# Side-chain changes in a minibinder for a NusB/RsmB/TIM44 domain protein

Our target was a bacterial NusB/RsmB/TIM44 domain-containing protein.

Target sequence: MAKNLGKYKQELQTRECLVQAIYQYLFHESNLNSLIDQFLKENTPKKISFDYFKRRLENIFEQADDLREITKNLRNHEDENLEMIDEAILWLGIVEIRADELAYPIVMNECIRLAKKFSNPNSYKFVNAKLDEWLKTNQTDWLKKNN

Starting minibinder, 85 residues: MTNEEIGQEFAKAVEEAKKTYDVKKNKRILKKHLKKIDPDMSDDDVDFLADRILDAFLIAKDIGTERAMNKFQEGLLLVILMAVR

The two are predicted to dock like this:
């Protein structure tokens, strides 16, 4: 058995749950503790990391107003649709980059995987472009945070 | 293998896989190189990791930019290093 492959599988599943939790929040405006309770009840510590799920969802709730403004500003035109599930994935990607626990290329790969799994067939190209756009325009702030 | 040797081996796998659009052949190429990187990895784990790499590789090819391919390769290498270390 690979040394860290089980942890890697668990992390993939945790991020899938995170996208679903963010999507539910965007749709229902659920409170943080209700979402945590719901997802921990529906899962096991073997399947997902409870600590990672809770920590990241807390980070997302702390930044929600900022994340809404960021994804609002990533629209190029009034009629450009940002699907709610794509917004959830972008929220996760931005917070993961800001948390700086995963290298940027890993976060990008994960957001694109999540879009392929949960969103419309070509949405991963949109998610890639928007996350890349955000990173390029915020590179100075990101670099200052990492120093 | 050192991290540098793993990186070289993965780069060989990517270059070999780029020569064909045959998904079955691409998966065989990836599995061969993963076994060389970590001979003790179980067949099931090799298969799982090869599927993850293949899916990301095909997505990067569909996006079609050099930037996307380079970032996917960098991210995939970091995942491989994490998995086998």
């Amino acid at each position: 058995m690979a040394k860290n492959l089980g942890k890697y599988k668990q992390e993939l599943q945790t991020r899938e749950c995170l996208v679903q939790a963010i999507y539910q929040y965007l749709f229902h405006e659920s409170n943080l503790n209700s979402l945590i309770d719901q997802f921990l009840k529906e899962n096991t510590p073997k399947k997902i990391s409870f600590d990672y799920f809770k920590r990241r969802l807390e980070n997302i709730f702390e930044q929600a107003d900022d994340l809404r403004e960021i994804t609002k500003n990533l629209r190029n035109h009034e009629d450009e649709n940002l699907e709610m599930i794509d917004e959830a994935i972008l929220w996760l990607g931005i917070v993961e980059i800001r948390a700086d626990e995963l290298a940027y290329p890993i976060v990008m790969n994960e957001c694109i995987r999540l879009a392929k799994k949960f969103s419309n067939p070509n949405s991963y190209k949109f998610v890639n472009a928007k996350l890349d756009e955000w990173l390029k325009t915020n590179q100075t702030d990101w670099l200052k945070k990492n120093n | 293998m050192t991290n540098e040797e793993i990186g070289q081996e993965f780069a060989k796998a990517v270059e070999e896989a780029k020569k064909t659009y045959d998904v079955k052949k691409n998966k065989r190429i990836l599995k061969k190189h993963l076994k060389k990187i970590d001979p003790d990895m179980s067949d099931d784990d090799v298969d799982f990791l090869a599927d993850r790499i293949l899916d990301a590789f095909l997505i990067a090819k569909d996006i079609g930019t050099e930037r996307a391919m380079n970032k996917f390769q960098e991210g995939l290498l970091l995942v491989i290093l994490m998995a086998v270390r």

All structures and effects on binding were predicted by computer, and none was measured.

## I59V

Let's begin on helix 3, where the binder was altered by I59V. Its predicted grip on the target stayed about as it was. Isoleucine had rested against the target's I112, K116 and Y124, and valine, one carbon smaller, still reached the same patch. The starting design remained the running best.

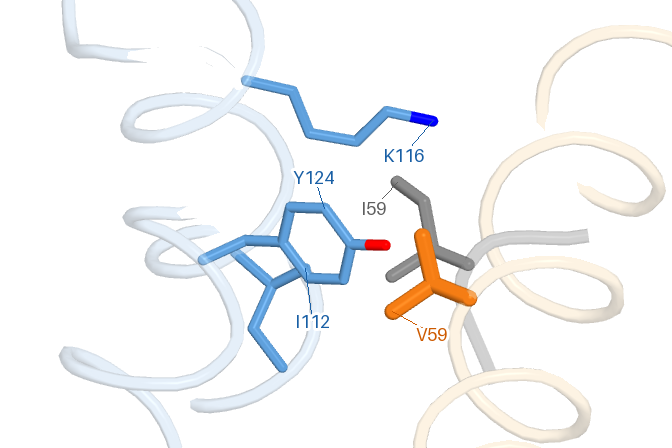
I59V beside target I112, K116 and Y124, with the old side chain gray, the new one orange and target residues blue. These views use one predicted model apiece and draw its polar contacts as dashes; the discussion ignores those that don't recur across predictions.

## A83I

The A83I variant, set against the running best, was predicted to be a far stronger binder. On helix 4, alanine had only grazed target residues A2 through L5. Isoleucine settled against the target's L5 and Y8, and its backbone hydrogen-bonded to that of N4. The larger hydrophobic side chain probably filled space that alanine left empty. A83I was carried forward.

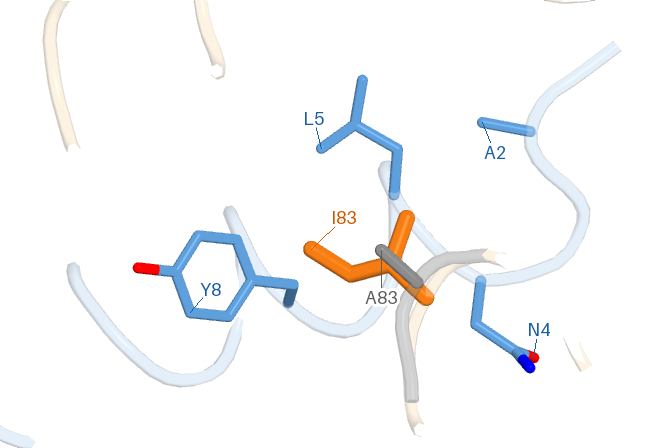
A83I with target residues A2, N4, L5 and Y8.

## R85N

Taken on its own, R85N appeared binding-neutral in the prediction. The arginine at the binder's very end had only brushed the target's K3 and N4, and asparagine only brushed N4, so there was seemingly little to lose. The mutation was not kept.

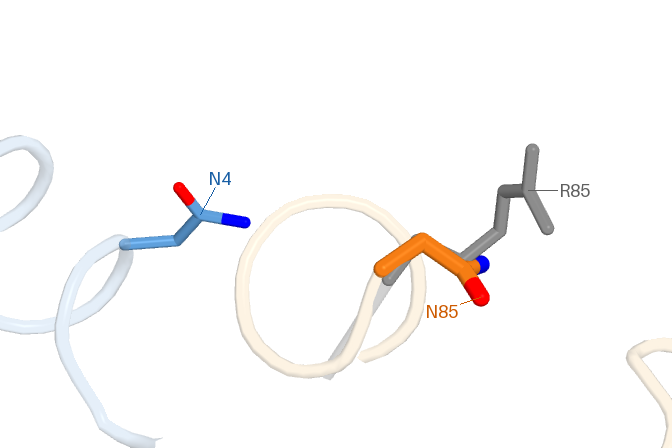
R85N next to the target's N4.

## L76E

When binding was assessed for L76E, the variant was predicted to bind about as strongly as the running best, which stayed in place. Both side chains on helix 4 merely skimmed the target's N109. Nearby, binder F72 lost its backbone hydrogen bond to N109 and its packing against N109 and I112, at no evident cost.

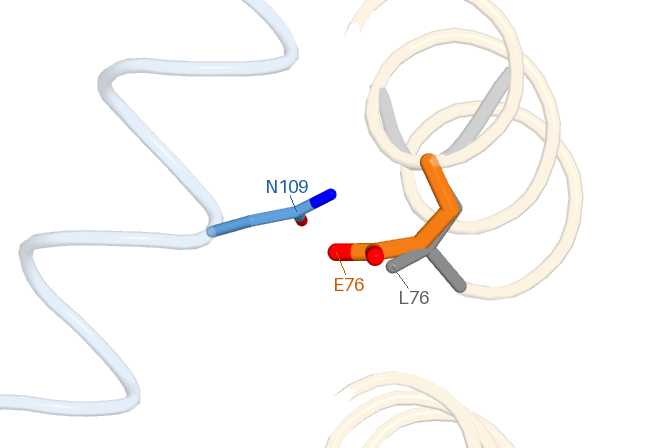
L76E near the target's N109.

## D62L

Next, the binder was altered by D62L, and its modelled grip loosened greatly. Consider what this helix 3 aspartate had been doing: it hydrogen-bonded to the target's Y124 and formed a salt bridge with K125. Leucine is similar in shape but can make neither interaction, and it hardly met either residue. Aspartate stayed.

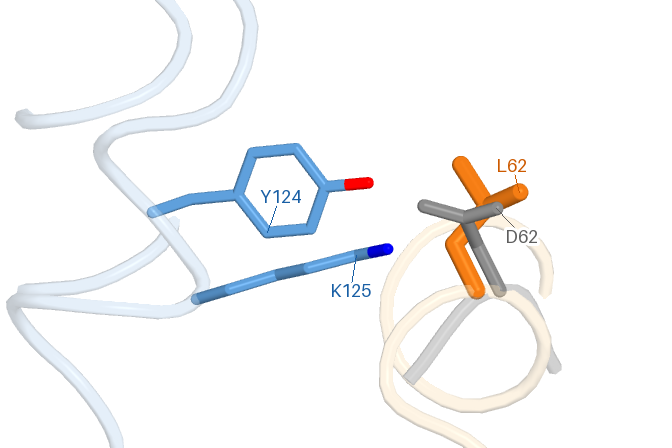
D62L facing target Y124 and K125.

## L76F

Against the running best, the L76F variant was a stronger predicted binder. The ring made only glancing contact with the target's Y8 and N109, where leucine had skimmed N109 alone. Binder F48 gained contact with target L12, while F72 lost the same contacts as with L76E. The ring may have adjusted the surrounding packing, but its own contacts did not explain the gain. L76F joined A83I in the running best.

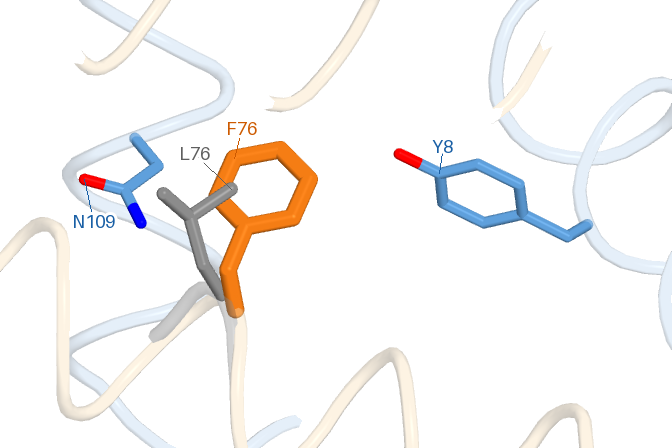
L76F with target Y8 and N109.

## I63L

By itself, I63L appeared to leave computed binding about the same. This helix 3 residue stayed against the target's Y124 while trading N128 for K125, and binder D40 gained a backbone hydrogen bond with target M1. Either hydrophobic isomer seemed adequate beside the tyrosine, and isoleucine was retained.

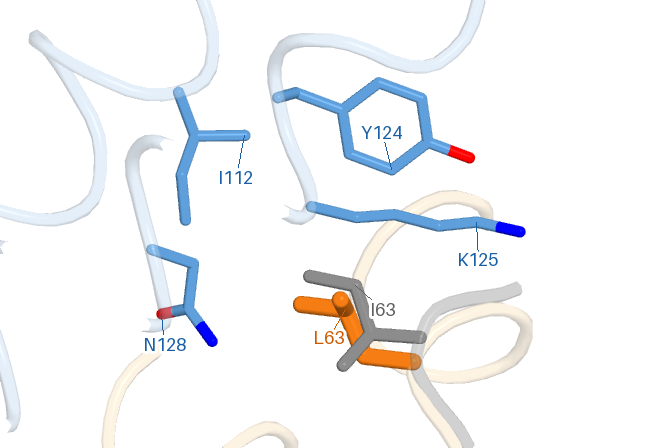
I63L among target I112, Y124, K125 and N128.

## F72S+F76S+I83L

For F72S+F76S+I83L, predicted binding was far weaker than for the running best. Yet the contacts on helix 4 hardly showed why. S72 made a backbone hydrogen bond to the target's N109, S76 still grazed N109, and L83 lay against N4, L5 and Y8. Swapping two aromatic rings for serines may have undermined the helix's packing, but we cannot blame any one mutation. None was kept.

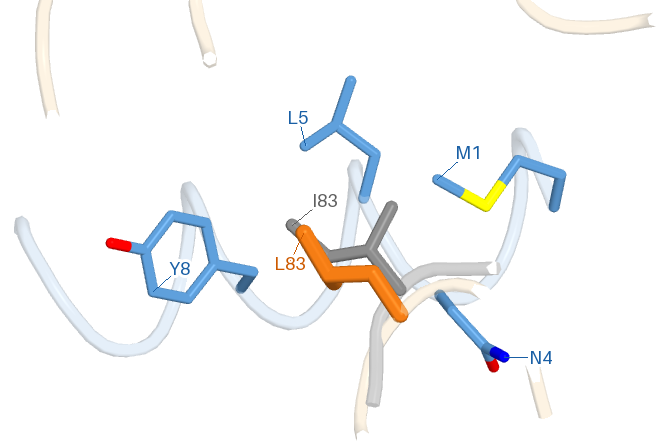
I83L, one of this variant's mutations, with target M1, N4, L5 and Y8.

## D62Y

With D62Y, the binder's predicted hold on the target became much looser. Tyrosine did lie against the target's Y124 and K125, but the hydrogen bond and salt bridge were gone. Added surface contact apparently could not stand in for a well-placed carboxylate, and the variant was dropped.

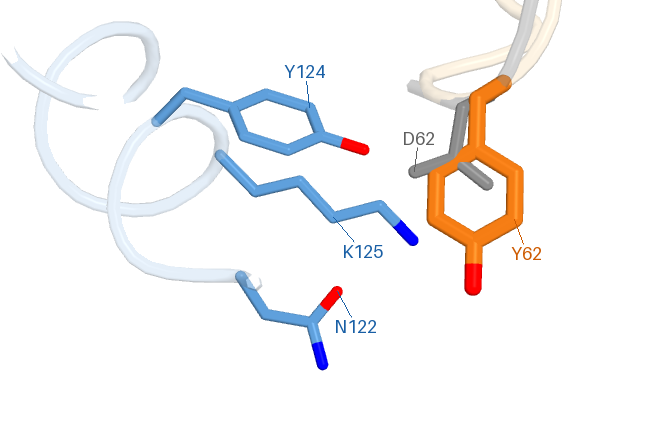
D62Y beside target N122, Y124 and K125.

## D62V

The D62V variant, compared with the running best, was a far weaker binder in the prediction. Valine scarcely reached the target's Y124 and K125. Small, medium and aromatic replacements had now all fared badly, which pointed to the loss of aspartate's polar interactions as the common cause. D62 stayed.

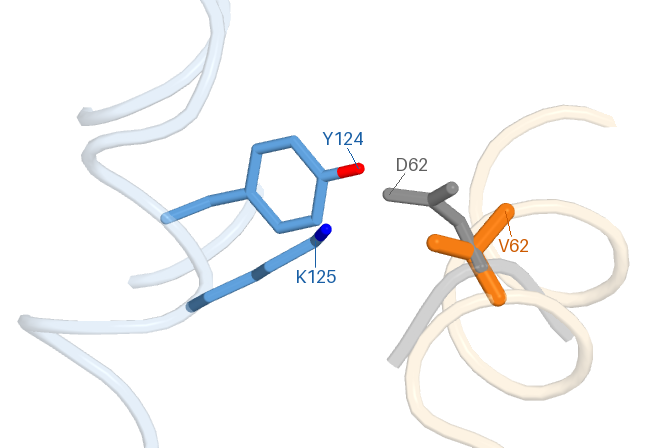
D62V with target Y124 and K125.

## L49V+F76V+I83M

Taken together, L49V+F76V+I83M appeared to disfavor modelled binding heavily. Both valines lost their predecessors' light contact with the target's Y8, and binder K71 lost a salt bridge to target D132. Methionine, however, kept L5 and Y8, reached A2, and made backbone hydrogen bonds with K3 and N4. Notice that this variant, like F72S+F76S+I83L, removed both F76 and I83. That was a plausible cause, though not an isolated one, and the set was discarded.

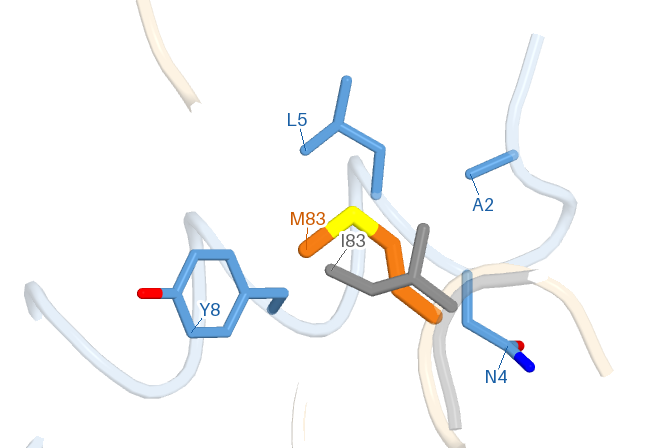
The I83M mutation with target A2, N4, L5 and Y8.

## D45E

Assessed for binding, the D45E variant was expected to hold the target about as strongly as the running best. On helix 3, the longer glutamate kept aspartate's contact with the target's L5, reached M1 and hydrogen-bonded to the backbone of A2. Binder D40 also gained a backbone bond with M1. These extra contacts at the target's terminus brought no clear benefit, so D45 remained.

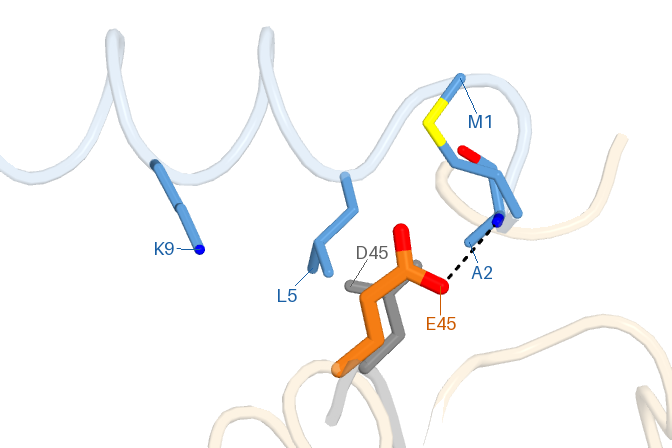
D45E near target M1, A2, L5 and K9.

## F48E

The binder was then altered by F48E, which loosened its predicted grip. From helix 3, phenylalanine had covered the target's L5, Y8, K9 and L12. Glutamate kept only K9, with which it formed a salt bridge. Elsewhere, binder R52 picked up target L12, and I63 let go of N128. The new charge pair probably did not repay the lost hydrophobic cover, and F48 was retained.

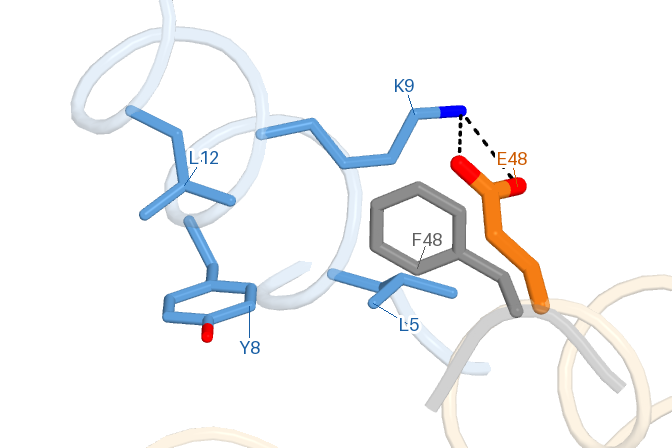
F48E against target L5, Y8, K9 and L12.

## D51G

Set beside the running best, the D51G variant was a roughly equivalent predicted binder. Neither residue at this helix 3 position made lasting contact with the target. Binder R52 came close to the target's R113, another positive charge, without an apparent penalty. The mutation was not carried forward.

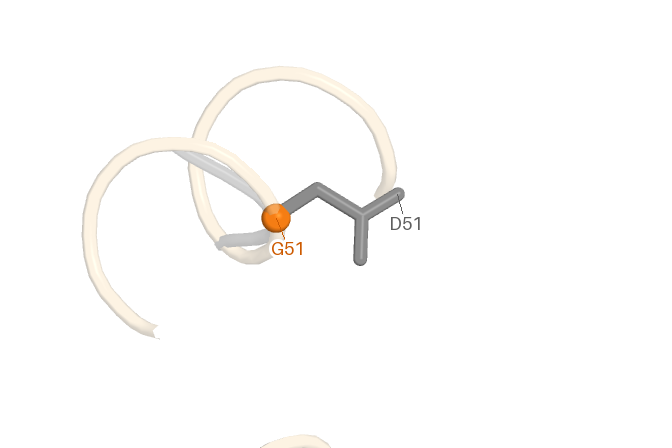
D51G, with no target residue near enough to be drawn.

## R67E

On its own, R67E appeared neutral for predicted binding. That may surprise you, because this helix 4 arginine had leaned on the target's D132 and formed a salt bridge with it, whereas glutamate made no consistent contact. Unlike the pairing at D62, this one seemed dispensable. The running best was unchanged.

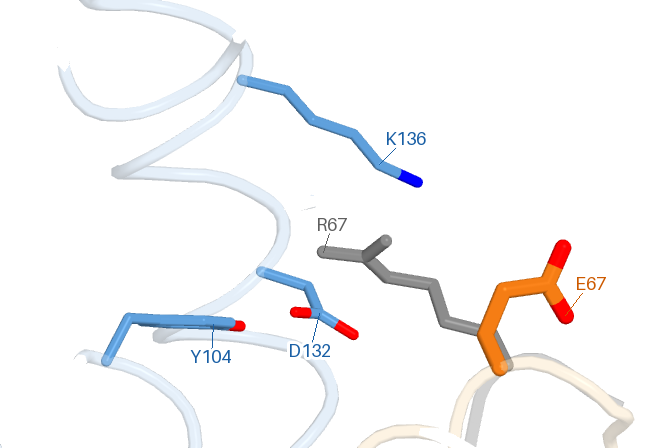
R67E with target Y104, D132 and K136.

## I59S+K71T+R85N

When I59S+K71T+R85N was assessed, it was predicted to bind more strongly than the running best. Serine gave up the target's I112 but stayed against Y124 and hydrogen-bonded to K116. Threonine kept M108 and gained P105, giving up lysine's contact with Y104, hydrogen bond to N128 and salt bridge with D132. N85 made a backbone hydrogen bond to target K3. Binder D55 also came against K116, and F72 regained its backbone bond to N109.

R85N alone had been neutral in an earlier design, but that did not tell us how to divide the credit here. All three mutations were carried forward.

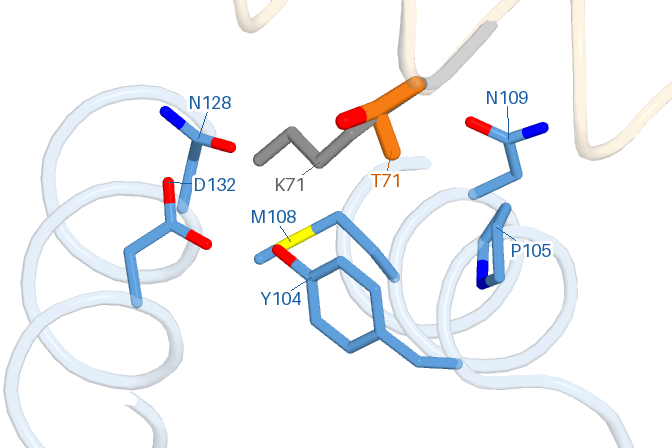
The K71T mutation among target Y104, P105, M108, N109, N128 and D132.

## T71L+G75L+V79K

The binder was altered on helix 4 by T71L+G75L+V79K, and its computed grip slackened greatly. L71 traded the target's M108 for Y104, while L75 pressed against P105, I106 and N109, which glycine had only skimmed. K79 kept valine's contacts with target Y8 and I106 and formed a salt bridge with E11, but sat near the positive R15.

Meanwhile, binder D55 lost its packing against K116, and F72 and F76 lost their hold on N109. Bulk at position 75 may have wedged the helix away, or lysine may have suited its hydrophobic neighbors poorly; the variant did not separate these ideas. It was not kept.

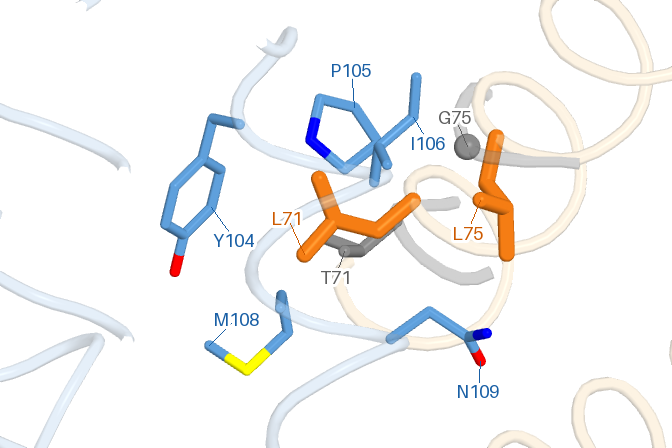
T71L and G75L with target Y104, P105, I106, M108 and N109.

## I59S+K71T+L76F+A83I+R85N

The best design overall carried these five mutations and was predicted to bind far more strongly than the start.

Final sequence: MTNEEIGQEFAKAVEEAKKTYDVKKNKRILKKHLKKIDPDMSDDDVDFLADRILDAFLSAKDIGTERAMNTFQEGFLLVILMIVN

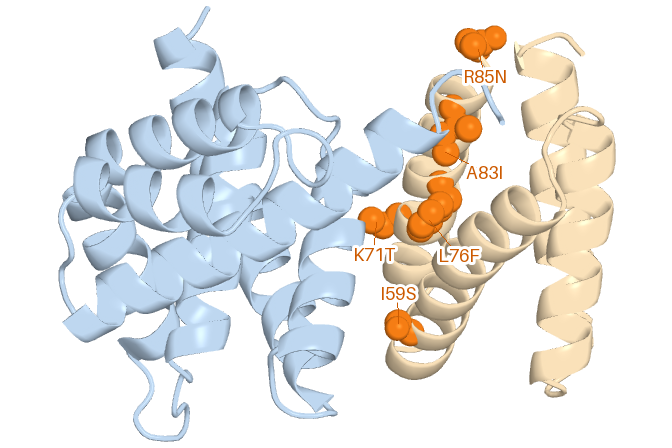
The final complex, with the target pale blue, the binder pale orange and side chains that differ from the start as orange spheres.

So what did this target want from a binder? The predictions favored hydrophobic cover for its helix bearing L5, Y8 and L12, supplied by phenylalanine at binder position 48 and isoleucine at 83, with phenylalanine nearby at 76. They also strongly favored aspartate at 62, bonded to the target's Y124 and K125. Serine at 59, threonine at 71 and asparagine at 85 were favored as a set, while binder positions 45, 51, 63 and 67 each tolerated the one replacement tried.

The predictions argued against hydrophobic or aromatic residues at 62, and against trading the ring at 48 for a salt bridge. On the less direct evidence of combined mutations, they also favored keeping the binder's F72, F76 and I83 together, and avoiding bulk at G75 along with charge at V79.